# Fitting a minibinder to a charged face of arsenate reductase

A surface crowded with charges is an awkward place to bind. Lysines, arginines and carboxylates are comfortable in water, and a binder that covers them has to replace that water with well-placed partners. This site on arsenate reductase from Betaproteobacteria is mostly basic, with acidic and polar side chains mixed in, so a charge that suits one residue may repel its neighbour.

Target sequence: MKLYGIPNCDTVKKARTWLTEQGHDYEWHDFKKNGVSRELLAGWIARTGWEPLVNRQGTTWRKLDEATKAGVVDAESAIAVMLAQPSVIKRPVLERDGQITVGYKPELYQGIFG

The starting design is a helical minibinder of 72 residues: SNYLIEREAEKMLRLIENMSPEEAVRYLERQEREEWDDADREEREYVREFFREAFRRLRERIRRRRRGRQGQ

The predicted pose of the binder on its target:
């Protein structure tokens, strides 16, 4: 099982703590340190679509110029912005048993691991 | 910087323009909490400044609508 995100975000910290306290081992992947690949993003989009992965309510999105924001309209344009600015990716992303879960709430993870 | 914050705050105010004052305040409070939790250390100053501006504009809108009703 893999968990992707940015380590200094409280939501990501809460997800990591929950997994550890519940006794779940995972491989950690840092978006800022390791980046993301096109192939990884394409695989996630095949499972969830592109829209759940782009954080349009986030600071990094708000800082993008209007032309760039208007240009994010499909999988290809979403991949381009996520490669250029990994911080627009909603986090954390949990990859488990061929499933992708975007974001963290305790009840969401309880339902997955249930 | 300030220009981007003002422009983005204006967009937020359009999004909530049909909410009651109480609903709009709760919406902004919830959004601020969520965005703060999702922000890394470098993003948090922007989150604080953005929501300060959004709340300032909301208070101003409420005051103008009150005056508009009194003037009619």
């Amino acid at each position: 099982m893999k968990l992707y995100g940015i380590p200094n975000c409280d939501t990501v910290k809460k997800a990591r703590t929950w997994l550890t306290e519940q006794g779940h081992d995972y491989e950690w992947h840092d978006f800022k340190k390791n980046g993301v690949s096109r192939e990884l993003l394409a695989g996630w989009i095949a499972r969830t679509g592109w829209e759940p992965l782009v954080n349009r309510q986030g600071t990094t999105w708000r800082k993008l110029d209007e032309a760039t924001k208007a240009g994010v309209v499909d999988a290809e344009s979403a991949i381009a912005v996520m490669l250029a600015q990994p911080s627009v990716i909603k986090r954390p992303v949990l990859e488990r048993d061929g499933q992708i879960t975007v974001g963290y709430k305790p009840e969401l993870y309880q339902g997955i691991f249930g | 910087s300030n220009y981007l914050i003002e422009r983005e705050a204006e967009k937020m105010l359009r999004l909530i323009e049909n909410m009651s004052p109480e609903e709009a305040v709760r919406y902004l409070e919830r959004q601020e909490r969520e965005e703060w939790d999702d922000a890394d250390r470098e993003e948090r100053e922007y989150v604080r400044e953005f929501f300060r501006e959004a709340f300032r504009r909301l208070r101003e809108r409420i005051r103008r609508r009150r005056r508009g009703r009194q003037g009619q």

The structures here are predictions, and every verdict on binding is computed from their interfaces, not measured. Each mutant is built from the running best and compared with it. Substitutions are always in the binder, and the residues they contact belong to the target.

## The binder's core contacts around K32 and R62

The first mutant changes D to Q at position 37, D to Y at position 40 and Y to L at position 46. D37 makes backbone hydrogen bonds with the target's D10 and T11 and a salt bridge with K14. D40, in a loop, rests against I6 and pairs with K32, while Y46 lies across T59, R62 and K63. The modelled interaction gets much weaker, with no reliable placement of the binder. Losing acids and an aromatic ring together may be too much.

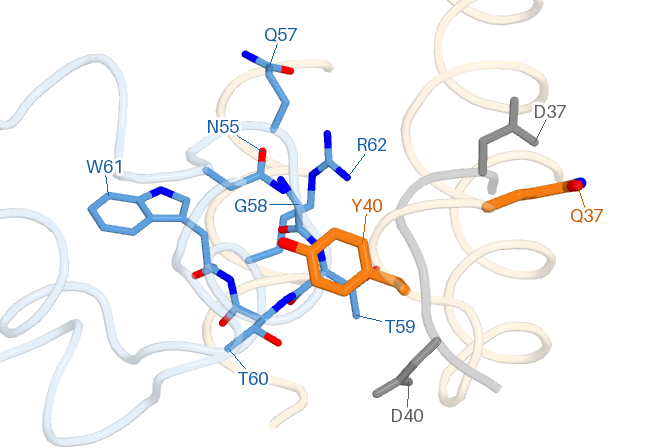
D to Y at position 40 and D to Q at position 37, overlaid on the earlier pose with the target's Q57, T59, T60 and R62 (old side chains gray, new ones orange, target blue). These views use one predicted model apiece and draw its polar contacts as dashes; the text counts only contacts that most of the models share.

Next come R to Y at position 7, E to L at position 35 and, again, D to Y at position 40. R7 pairs with the target's E66, E35 with R62 while touching Q57, and D40 with K32. The result is a weaker modelled interaction and an uncertain pose. Every substitution removes a salt bridge, so any could be responsible.

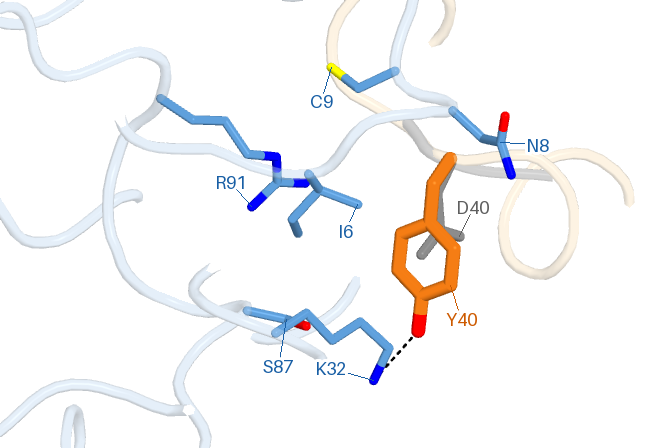
D to Y at position 40, with the target's I6, N8, K32 and R91.

Another mutant combines D to N at position 38 with Y to F at position 46. D38 hydrogen-bonds to the target's T11 and, through its backbone, to R91; Y46 covers T59, R62 and K63. The modelled interaction gets much stronger, and this becomes the running best.

N38 and F46 keep the same partners. Elsewhere, the binder's R7 gains hydrogen bonds to the backbone of R62 and L64, and its E8 gains a salt bridge with R62. Dropping a charge near the target's D10, or a hydroxyl that is costly to bury, may let the binder seat better. The credit cannot be divided between them.

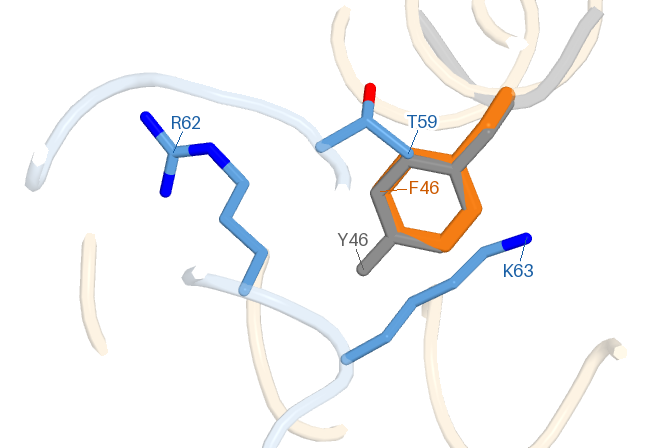
Y to F at position 46, with the target's T59, R62 and K63.

## Helices 2 and 3 along the target's polar groups

Now the substitutions are E to R at position 34, E to G at position 43 and F to Y at position 50. E34 has no steady partner, E43 touches the target's T59, hydrogen-bonds to T60 and pairs with R91, and F50 leans on R62. A far weaker modelled interaction follows, without a dependable pose. Glycine is a plausible culprit, since it erases those side-chain contacts and tends to loosen a helix.

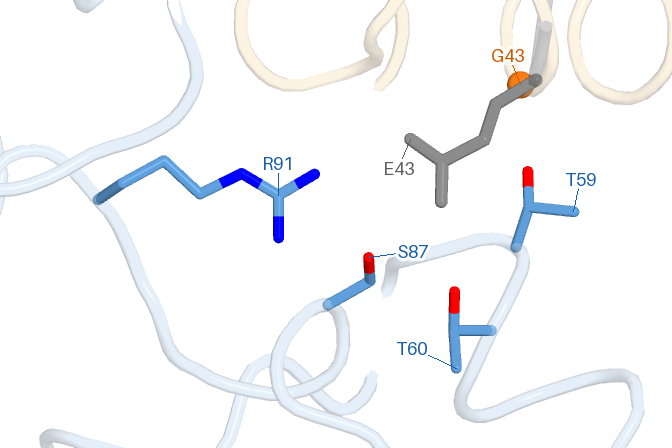
E to G at position 43, with the target's T59, T60, S87 and R91.

D to H at position 37 comes with R to H at position 41 and V to E at position 47. D37 holds the target's D10, T11 and K14, R41 sits against N8, and V47 grazes T59. Here the modelled interaction weakens sharply.

H37 keeps the backbone bonds and adds a hydrogen bond to D10, but loses K14. H41 only brushes N8, and E47 remains marginal. The binder's E8 also loses its bridge to R62, and its Q31 loses a hydrogen bond to Q57, suggesting a disturbance well beyond the substituted sites.

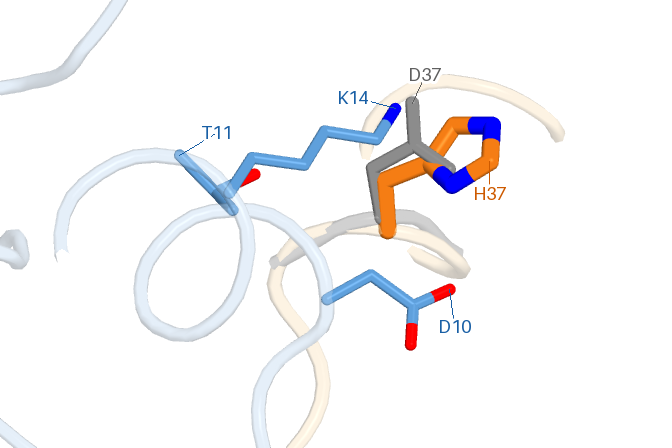
D to H at position 37, with the target's D10, T11 and K14.

The next mutant has M to W at position 12 and E to H at position 35. M12 just reaches the target's R62, which is also E35's salt-bridge partner. The modelled interaction is much weaker, and the binder finds no convincing position. Both crowding by tryptophan and loss of the acid could unsettle the contacts around R62.

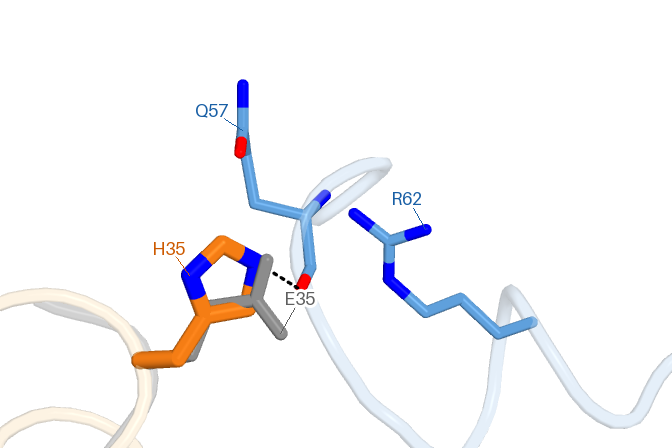
E to H at position 35, with the target's Q57 and R62.

## Helix 1 and the stretch from R62 to K69

Consider R to P at position 7, E to S at position 35 and E to L at position 42. R7 binds the target's E66 and the backbone of R62 and L64, E35 pairs with R62, and E42 with K32. This greatly weakens the modelled interaction and leaves the pose unresolved. Salt bridges disappear from every helix, and proline probably distorts helix 1.

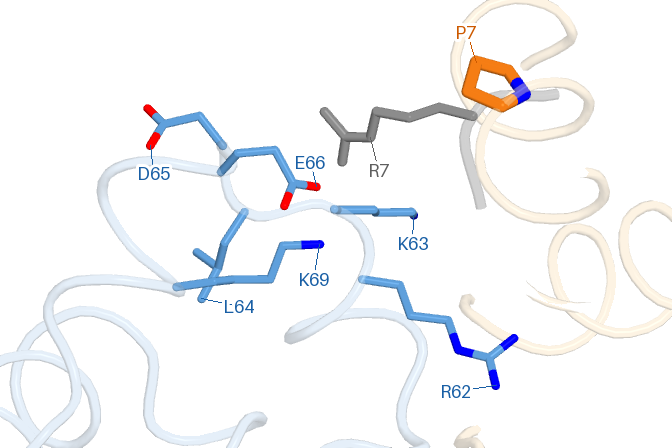
R to P at position 7, with the target's R62, L64, E66 and K69.

E to Q at position 8 is joined by D to S at position 40 and F to L at position 46. E8 bridges the target's R62 and K69, D40 meets I6 and K32, and F46 spans T59, R62 and K63. The modelled interaction becomes far weaker, with no trustworthy pose. Neutral groups cannot replace the charge pairing, and leucine may cover the long basic side chains less well than a flat ring.

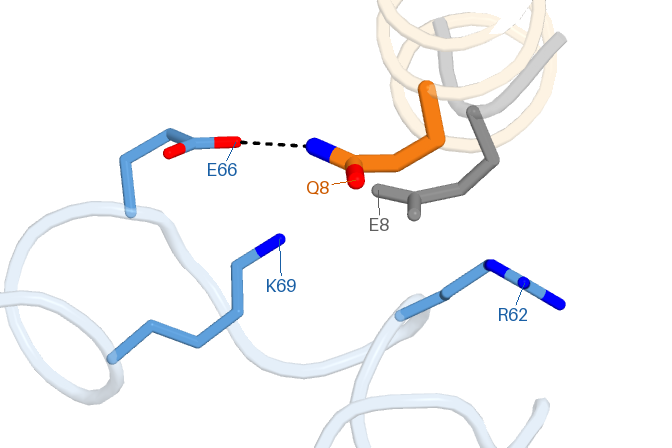
E to Q at position 8, with the target's R62, E66 and K69.

## The turn between helices 2 and 3, and its neighbours

This mutant carries D to A at position 37 and R to P at position 65. D37 has its backbone bonds to the target's D10 and T11 and its bridge to K14, while the binder's R65 makes no lasting contact. The modelled interaction is about the same, so the running best stays.

A37 keeps the backbone bonds without the salt bridge, and P65 makes no steady contact either. The main chain seems to be what counts at position 37, perhaps because aspartate's attraction to K14 is offset by repulsion from D10.

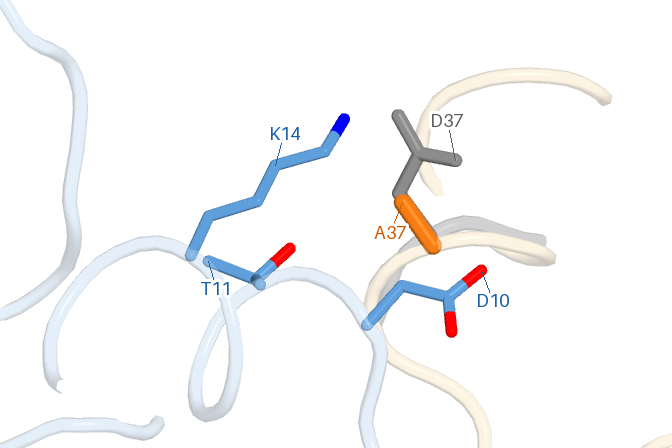
D to A at position 37, with the target's D10, T11 and K14.

D to Y at position 40 returns, with K to Y at position 11 and E to H at position 34. D40 pairs with the target's K32 and K11 with E66; E34 has no regular partner. The modelled interaction falls off steeply, and no clear pose emerges. The tyrosines likely fail to make up for the charges they replace.

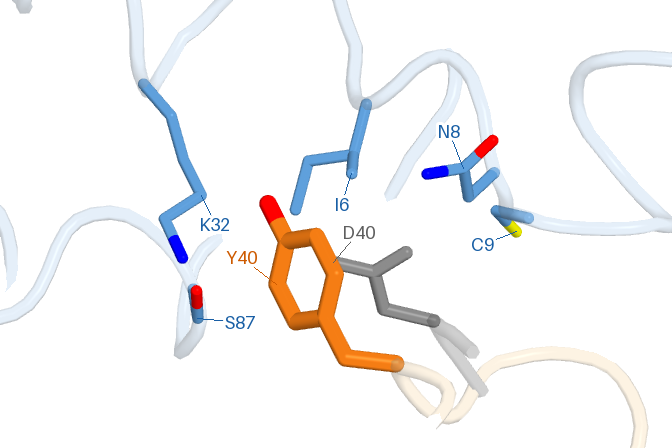
D to Y at position 40, with the target's I6, N8, C9 and K32.

Next are N to Q at position 38, D to M at position 40 and F to Y at position 46. N38 bonds to the target's T11 and R91, D40 contacts I6 and K32, and F46 rests on T59, R62 and K63. The modelled interaction is far weaker and the placement doubtful. The starting design accommodates Y46, so suspicion falls more on the longer amide or the lost acid.

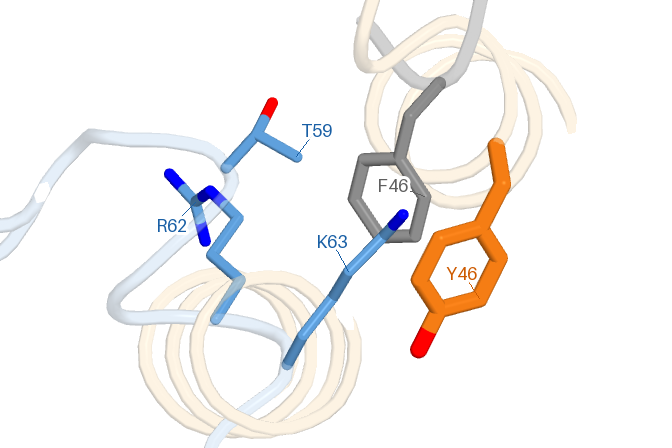
F to Y at position 46, overlaid on the earlier pose with the target's T59, R62 and K63.

Another combination is E to K at position 8, A to F at position 39 and F to M at position 50. E8 pairs with the target's R62 and K69, A39 skims N8, C9, D10 and R91, and F50 lies against R62. Much weaker is the verdict on the modelled interaction, again without a settled pose. Lysine would face like charges, and phenylalanine may not fit where alanine does.

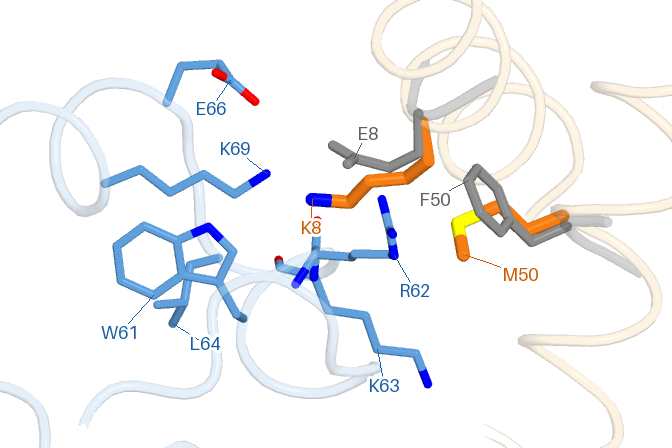
E to K at position 8 and F to M at position 50, overlaid on the earlier pose with the target's R62, K63, E66 and K69.

L to I at position 4 accompanies Q to L at position 31. L4 touches the target's K63, and Q31 hydrogen-bonds to Q57. The modelled interaction hardly changes, and neither substitution is kept. I4 still meets K63, L31 trades the hydrogen bond for nonpolar contact with Q57, and the binder's E35 loses its bridge to R62. That bridge appears dispensable, at least in this setting.

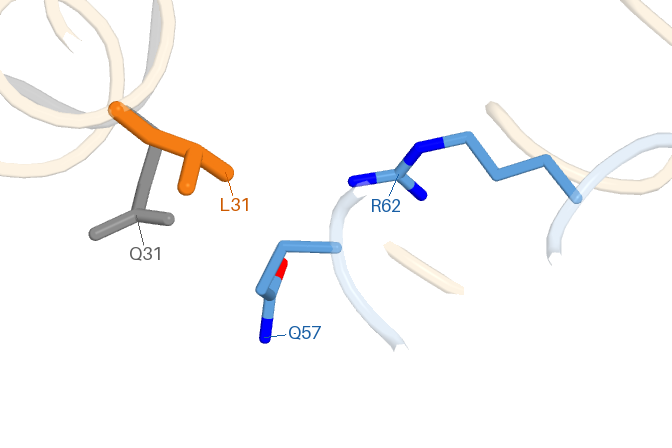
Q to L at position 31, with the target's Q57 and R62.

The following mutant changes D to S at position 37, D to F at position 40 and E to I at position 43. These acids pair with the target's K14, K32 and R91, respectively. The modelled interaction gets much weaker, and the pose cannot be trusted. Since position 37 tolerates alanine, the hydrophobic replacements at 40 and 43 are the likelier causes.

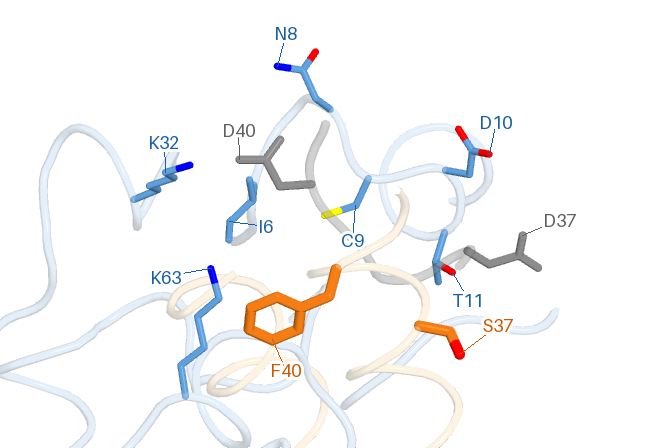
D to F at position 40 and D to S at position 37, overlaid on the earlier pose with the target's I6, D10, T11 and K32.

## Helix 1 at E66 and the flank of helix 2

R to E at position 7 is paired with D to A at position 40. R7 engages the target's E66 and the backbone of R62 and L64, while D40 meets I6 and K32. The modelled interaction weakens. E7 loses those bonds and sits near the like-charged E66, and A40 only grazes I6, N8 and R91. Either loss could explain the decline.

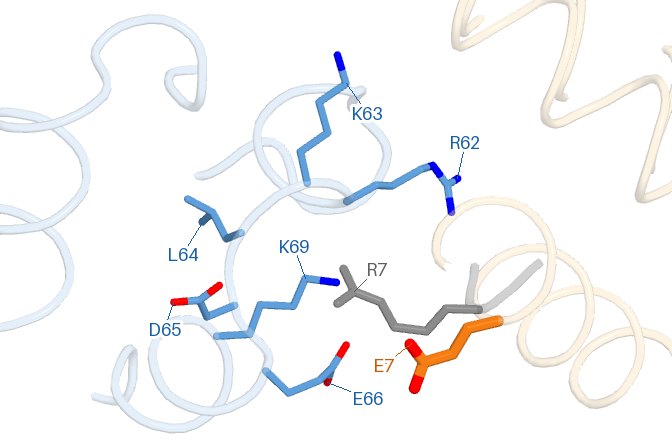
R to E at position 7, with the target's R62, L64, E66 and K69.

Then come K to F at position 11, E to M at position 34 and R to N at position 41. K11 pairs with the target's E66, E34 has no steady contact, and R41 touches N8. The modelled interaction comes out weaker. F11 finds no partner, M34 settles against Q57, N41 stays on N8, and the binder's Q31 loses its hydrogen bond to Q57. The new nonpolar contact apparently does not repay the polar ones lost.

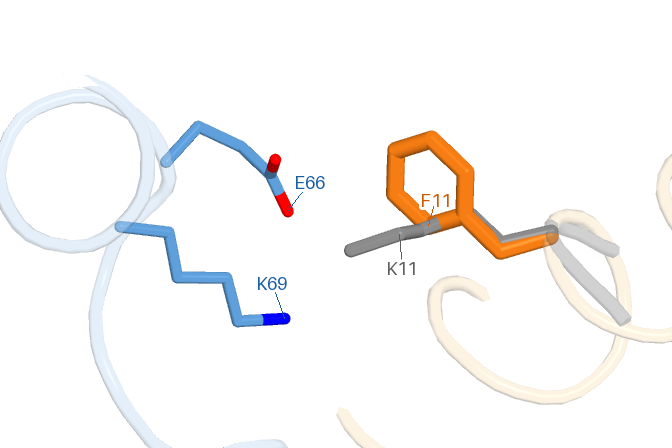
K to F at position 11, with the target's E66 and K69.

L to I at position 4 reappears, with R to A at position 30 and R to K at position 44. L4 contacts the target's K63, R30 has no stable partner, and R44 pairs with D10. The modelled interaction gets stronger, making this the running best.

I4 and K44 keep their predecessors' contacts, A30 has none, and the binder's E34 gains a salt bridge with the target's K105. Removing R30, a helical turn away, may free E34 to reach across, though no mutant isolates that substitution.

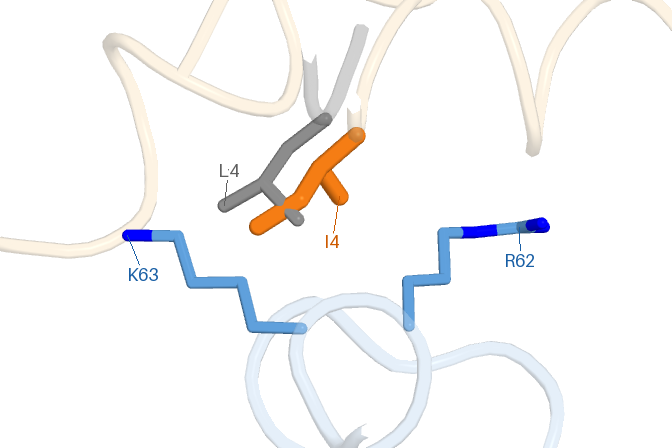
L to I at position 4, with the target's R62 and K63.

On this background come E to D at position 8, K to Q at position 11 and E to Y at position 42. E8 bridges the target's R62 and K69, K11 pairs with E66, and E42 with K32. The modelled interaction is much weaker.

The shorter D8 keeps R62 but misses K69, Q11 has no steady partner, and Y42 only brushes K32. The binder's R7 also loses its bond to L64, and its E34 loses K105. Reach seems to matter along with charge.

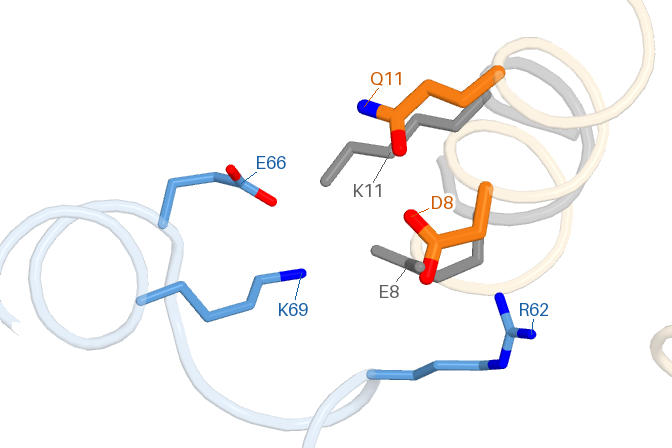
E to D at position 8 and K to Q at position 11, with the target's R62, E66 and K69.

## What this surface asks of a binder

The overall best carries N38 and F46 together with I4, A30 and K44. Its modelled interaction is much stronger than the starting design's, and its interface is predicted with confidence.

Final sequence: SNYIIEREAEKMLRLIENMSPEEAVRYLEAQEREEWDNADREEKEFVREFFREAFRRLRERIRRRRRGRQGQ

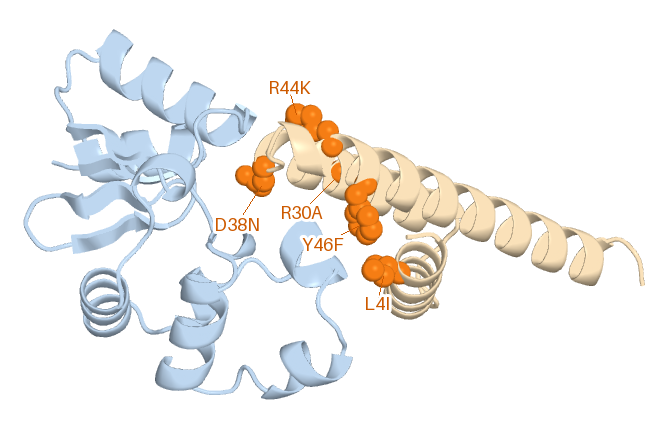
The final complex, with the target pale blue, the binder pale orange and side chains that differ from the start as orange spheres.

The predictions favor matching charges locally. On helix 1, that means arginine at position 7 for the target's E66 and nearby backbone, lysine at 11 for E66, and glutamate at 8, long enough to reach both R62 and K69. Further along, they favor acids at 40 and 42 for K32, at 43 for R91 and T60, and at 34 for K105, with a basic residue at 44 for D10.

Among these charges, the favored design sets phenylalanines at 46 and 50 against the target's T59 to K63 stretch, and asparagine at 38 against T11. Position 37 appears to work mainly through its backbone, and positions 4 and 31 show some tolerance.

The predictions argue against reversing charges on helix 1, putting proline or glycine at helical contact positions, and trading paired acids for hydrophobic bulk. Every mutant that replaces D40 has a weaker modelled interaction. Because substitutions always come in groups, though, the overall pattern is firmer than the case for any single position.